User: Here is the target, a DUF4945 domain-containing protein from Chitinophaga: MKKIWIVFAVLLCCGACRKADIADKPGVSLPPVTNLALTAKDAGHVTLSWQIPTAIPTEIQQPLSVSVEVTQIVSAMKTISLSTELLPGAPVTYEYTLPDAAATYHFTVKLVGNTKKVDVNYSGTVYSPGETVANK

And here is the starting antibody Fv: VH: QVQLKQSGPGLVQPSQSLSITCTVSGFSLTSYGVHWVRQSPGKGLEWLGVIFLAGQKHYNTPFTSRLSINKDNSKSQVFFKMNSLQSNDTAIYYCARTGPGEPYVLAYWGQGTLVTVSA VL: DILLTQSPVILSVSPGERVSFSCRASQSDNNAVHWYQQRTNGSPRLLIKYDWMRESGIPSRFSGSGSGTDFTLSINSVESEDIADYYCQQNYNQKLTFGAGTKLELK

Where do they meet?

Expert: The heavy chain (HC) sits against target Q72, L82 and T97 through D100, while the light chain (LC) lies along V74 and the strand from K78 to L82. Numbering is sequential along each chain. All structures and binding changes here are a computational model's predictions, not measurements.

User: HC L53 rests against target D100, and HC P103 against P99 and D100. What happens with HC L53P plus HC P103T?

Expert: The pair is predicted to destabilize the complex severely, and no reliable binding pose emerges. Adding one proline and removing another could reshape both loops, but their effects cannot be separated here.

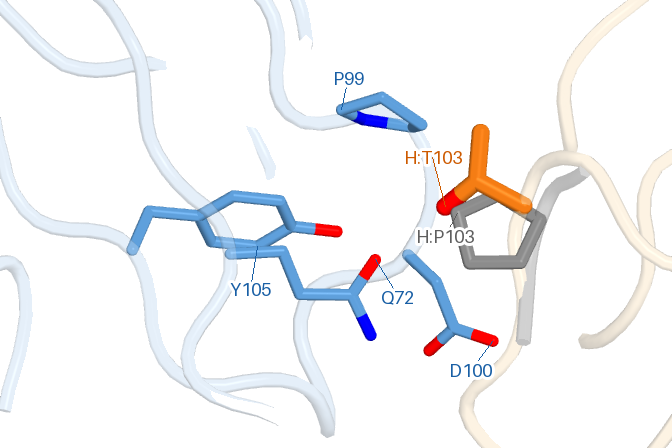
HC P103T overlaid on the earlier pose near target Q72, P99, D100 and Y105, with the old side chain gray, the new one orange and target residues blue. Each close-up shows one of several predicted models, with close polar atoms joined by dashes; only those that persist from model to model count as bonds in the text.

User: HC Y104, in CDR-H3, leans on target L82. How does HC Y104S fare?

Expert: It ranks far worse than the starting design, and its placement is uncertain. Serine is probably too small and polar to replace a ring covering the hydrophobic leucine.

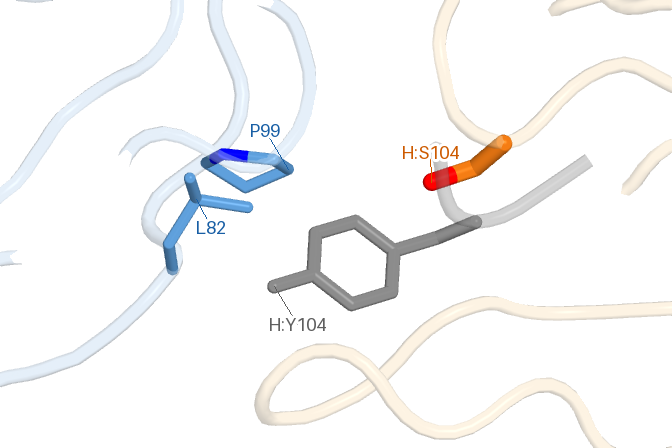
HC Y104S with target L82 and P99.

User: HC P100, in the same loop, only grazes target D100. What about HC P100Y?

Expert: This change is predicted to boost binding. The tyrosine reaches target A102, and the gain likely comes from its ring covering that small nonpolar side chain. This becomes the best design so far.

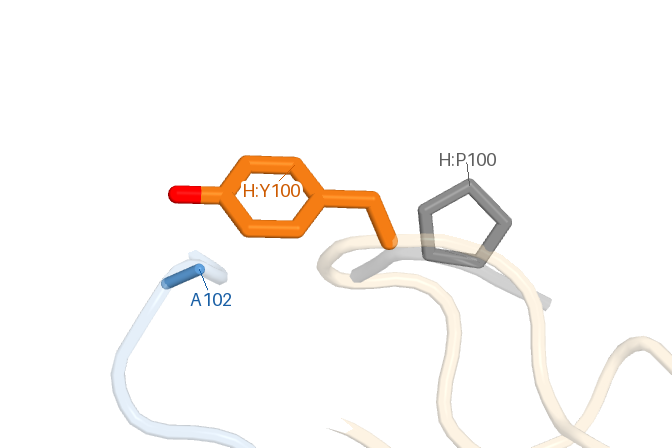
HC P100Y with target A102.

User: HC A54, in CDR-H2, just brushes target H45. What does HC A54I do?

Expert: The modelled interface improves, so the change joins HC Y100. Isoleucine nestles against target G44, H45 and T97, plausibly filling space that alanine leaves open. Elsewhere, LC M53 gains contact with target V74 and LC Y92 with S81 and L82, while HC Q56 loses its hydrogen bond to the target L98 backbone.

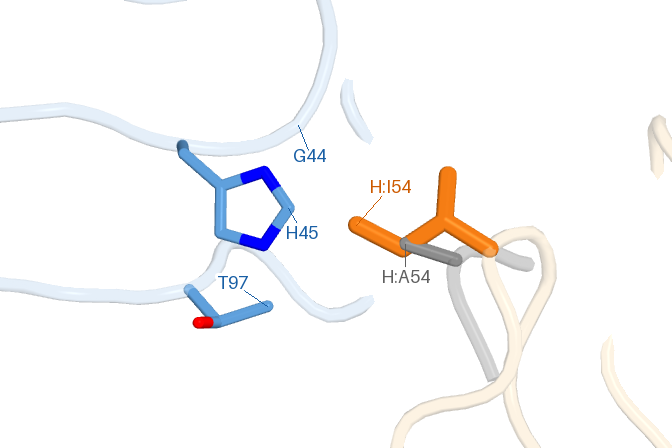
HC A54I with target G44, H45 and T97.

User: HC L53 still meets target D100, and HC Y104 now touches both L82 and P99. How about HC L53I with HC Y104F?

Expert: The predicted effect is neutral, and neither is kept. Both new residues retain their predecessors' contacts, as might be expected from such similar shapes, though LC Y92 slips off target S81.

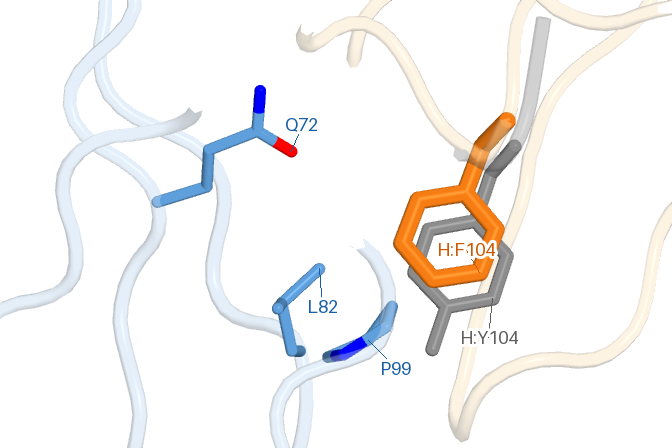
HC Y104F with target Q72, L82 and P99.

User: And HC Y104F alone, at that spot against target L82 and P99?

Expert: It ranks about level with the best design so far, so tyrosine stays. Phenylalanine covers the same two residues, while LC Y92 loses touch with target S81 and L82. The ring seems to matter more than the hydroxyl.

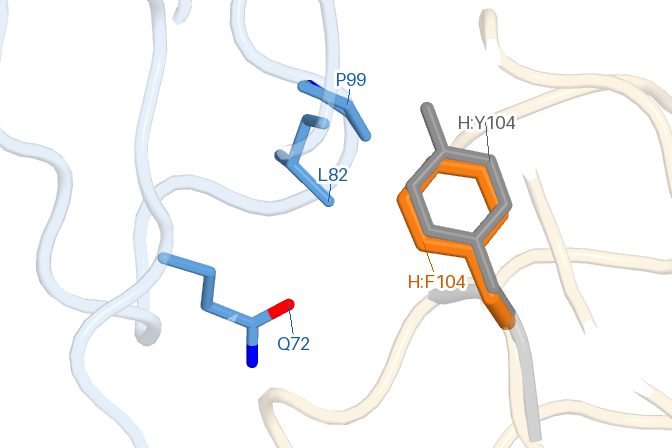
HC Y104F as a single change, with target Q72, L82 and P99.

User: What if the tyrosine against target L82 and P99 becomes aspartate, HC Y104D?

Expert: That is predicted to diminish binding sharply, and the model cannot settle on a pose. Like serine, aspartate lacks the ring, and it would also put a charge beside nonpolar side chains, where shedding water is costly.

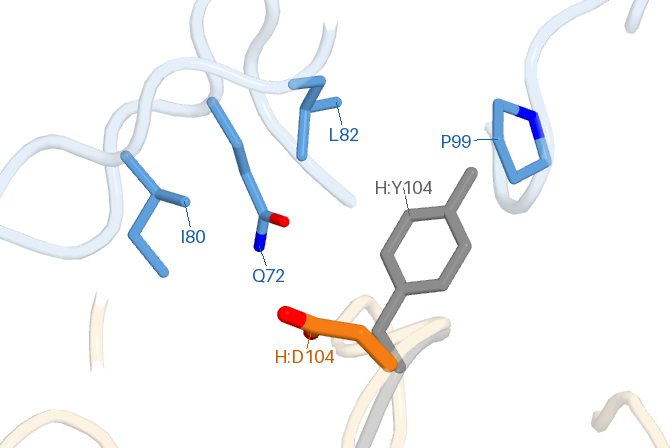
HC Y104D overlaid on the earlier pose, with target Q72, I80, L82 and P99.

User: What does HC L53I do by itself, where leucine contacts target D100?

Expert: Predicted binding is essentially unchanged, and the variant is set aside. Isoleucine keeps the D100 contact, although LC Y92 again leaves target S81. The two isomers appear to fit about equally well.

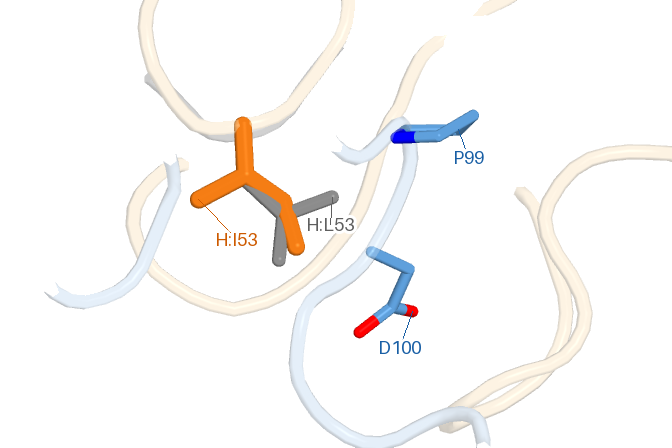
HC L53I with target P99 and D100.

User: HC P103 lies against target P99 and D100, and LC D29, in CDR-L1, skims S81. What comes of HC P103Q with LC D29F?

Expert: The modelled interface deteriorates badly, leaving no dependable pose. Glutamine may loosen CDR-H3, or phenylalanine may be too bulky near target S81; this variant cannot tell us which.

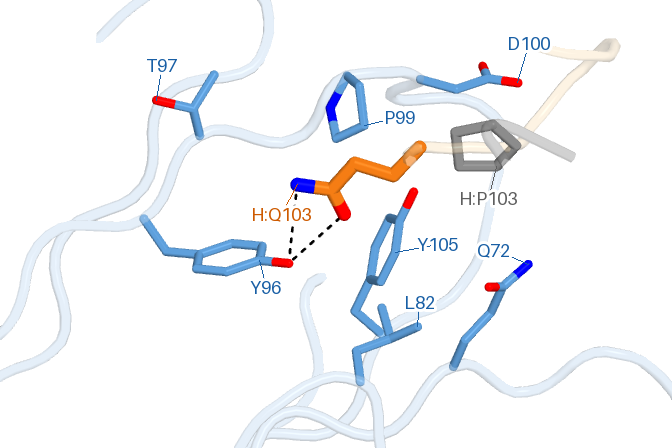
HC P103Q with target Q72, L82, Y96, T97, P99, D100 and Y105.

User: With HC L53 on target D100 and LC D29 at the edge of S81, how does HC L53I plus LC D29S do?

Expert: Together they are predicted to stabilize the complex, and both are carried forward. Isoleucine still meets D100 and serine still only skims S81, so the contacts do not explain the gain. Since HC L53I alone is neutral, the benefit probably comes from LC D29S, perhaps through losing a charge, or from the combination.

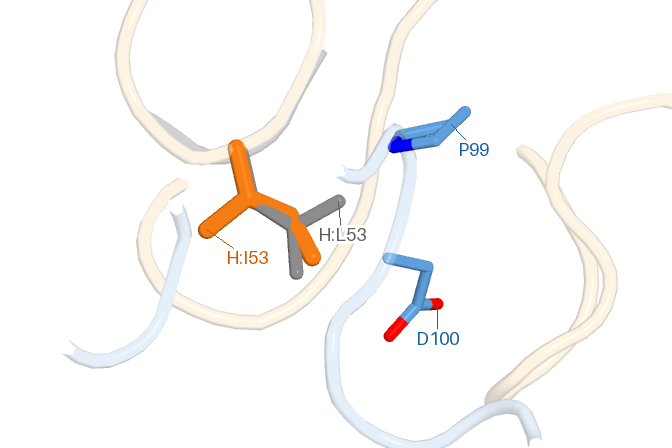
HC L53I, from the paired variant, with target P99 and D100.

User: LC N91, in CDR-L3, has only a glancing contact with target L82. What about LC N91A?

Expert: The ranking hardly moves, so it is not adopted. Alanine has no consistent target contact. LC M53 gains contact with target K78, LC Y92 hydrogen-bonds to T84, and LC N93 to the T84 backbone, yet these bring no net predicted benefit.

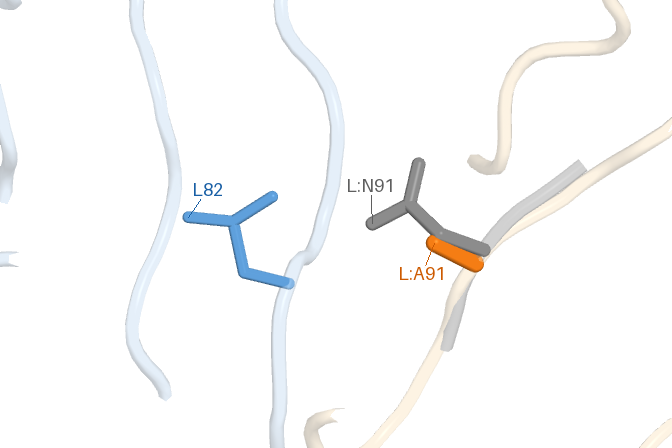
LC N91A with target L82.

User: HC S31, in CDR-H1, lightly touches target D100, and LC D51, in CDR-L2, forms a salt bridge with K78. What happens with HC S31Y and LC D51F?

Expert: The predicted effect is strongly negative, with no trustworthy pose. Phenylalanine cannot pair with the lysine's charge, which is a plausible cause, but the larger residue at HC 31 could also be responsible.

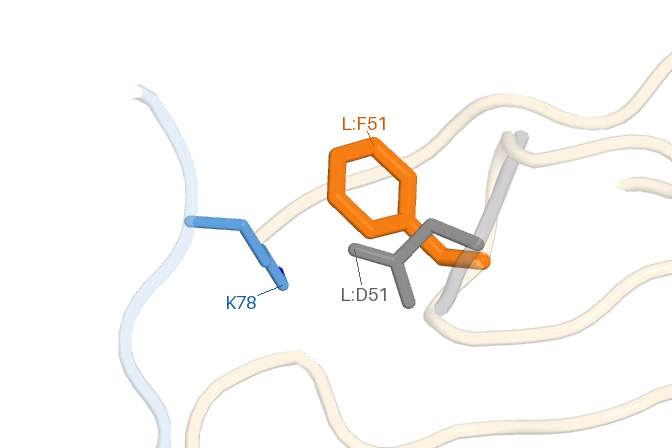
LC D51F overlaid on the earlier pose, with target K78.

User: LC N91 grazes target L82, and LC Q94 at this stage grazes Y96. How does LC N91A with LC Q94F compare?

Expert: It ranks better and becomes the best design so far. Phenylalanine settles against target S83 and Y96, while alanine just brushes S81. The extra contacts with target K78 and T84 return, but they also appear with LC N91A alone, which is neutral. That points to the new ring, lying against the target's tyrosine, as the likely source of the gain.

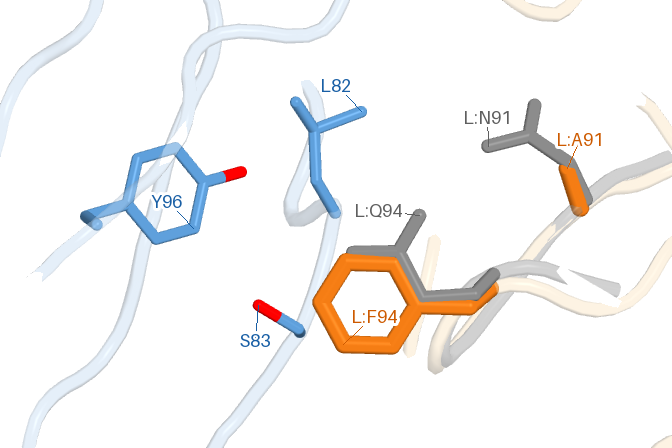
LC Q94F and LC N91A with target L82, S83 and Y96.

User: LC Y92 now spans target S81 to S83 and hydrogen-bonds to T84. LC N93 touches S83, pairs backbone to backbone with L82, and bonds to the T84 backbone. What about LC Y92N with LC N93R?

Expert: This variant is predicted to destabilize the complex greatly, and its pose is unresolved. Losing the broad ring or introducing a long, charged arginine could spoil the fit along this strand; neither change is isolated.

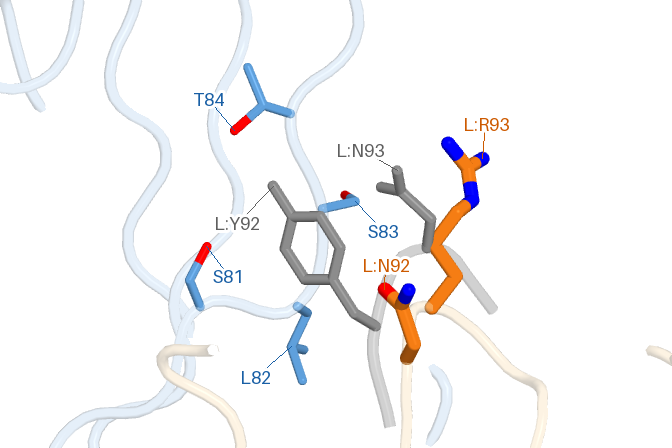
LC Y92N and LC N93R with target S81, L82, S83 and T84.

User: HC P103 still sits against target P99 and D100. What does HC P103V do?

Expert: It ranks far worse than the best design so far. Valine touches target L82 and P99 but not D100. LC F94 gains contact with P99, yet HC Y104 loses it, LC M53 leaves target V74, and LC N30 loses a backbone hydrogen bond with S81. Proline's rigidity probably holds CDR-H3 in shape, which would also fit the poor predictions for the variants carrying threonine or glutamine here.

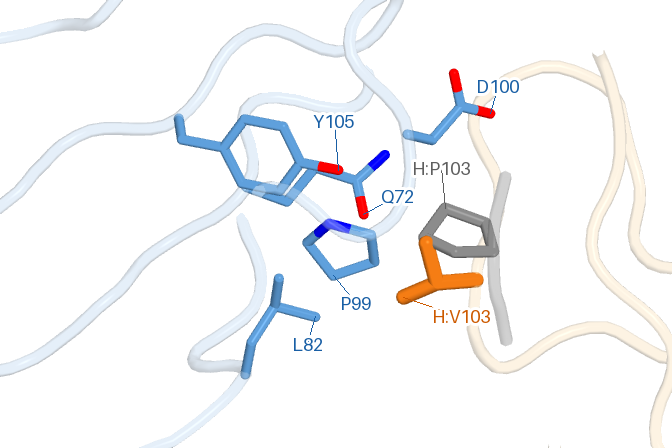
HC P103V with target Q72, L82, P99, D100 and Y105.

User: HC F52, in CDR-H2, rests on target P99. How does HC F52G fare?

Expert: A large drop in binding is predicted, and no convincing pose remains. Aromatic rings stack well against proline, so glycine likely gives up that packing while making the loop more flexible.

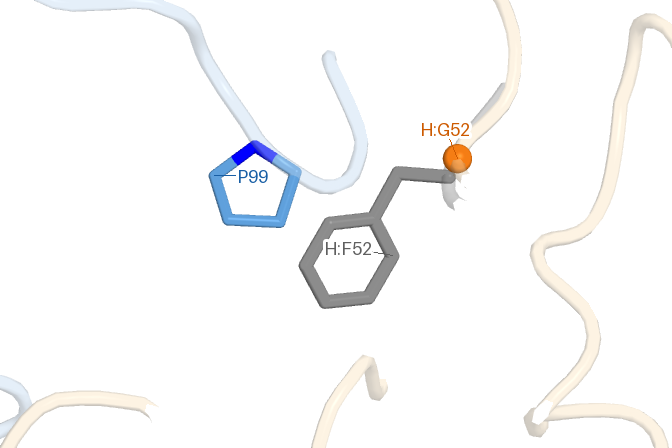
HC F52G overlaid on the earlier pose, with target P99.

User: Which design comes out best overall?

Expert: The one carrying HC L53I, A54I and P100Y with LC D29S, N91A and Q94F. It ranks far better than the start, and its interface is confidently predicted. Its sequence is: VH: QVQLKQSGPGLVQPSQSLSITCTVSGFSLTSYGVHWVRQSPGKGLEWLGVIFIIGQKHYNTPFTSRLSINKDNSKSQVFFKMNSLQSNDTAIYYCARTGYGEPYVLAYWGQGTLVTVSA VL: DILLTQSPVILSVSPGERVSFSCRASQSSNNAVHWYQQRTNGSPRLLIKYDWMRESGIPSRFSGSGSGTDFTLSINSVESEDIADYYCQQAYNFKLTFGAGTKLELK

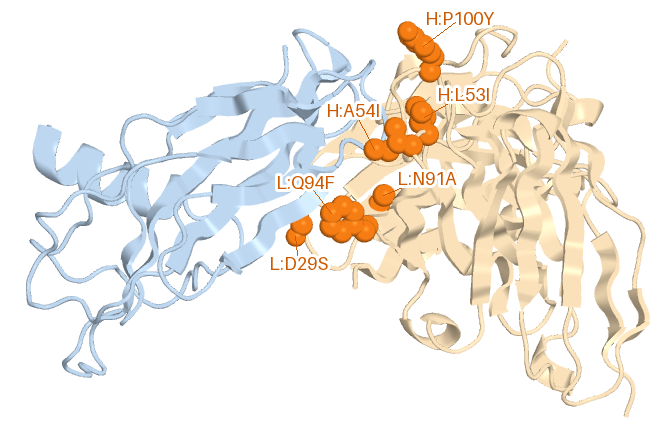
The whole final complex, with the target pale blue, the binder pale orange and side chains that differ from the start as orange spheres.

User: So what does this target want from a binder?

Expert: The predictions favor a nonpolar core over target L82 and P99: phenylalanine at HC 52, proline at HC 103, and tyrosine or phenylalanine at HC 104. Around it, they favor larger side chains that reach nearby surface, namely HC I54 against target G44, H45 and T97, HC Y100 against A102, and probably LC F94 against S83 and Y96. Leucine or isoleucine suits HC 53, and serine appears preferable to aspartate at LC 29.

They also favor keeping LC Y92 and N93 along target S81 to T84 and LC D51 opposite K78, though that evidence comes from paired changes. The things to avoid are stripping the ring from HC 52, placing a small polar or charged residue at HC 104, and replacing the proline at HC 103.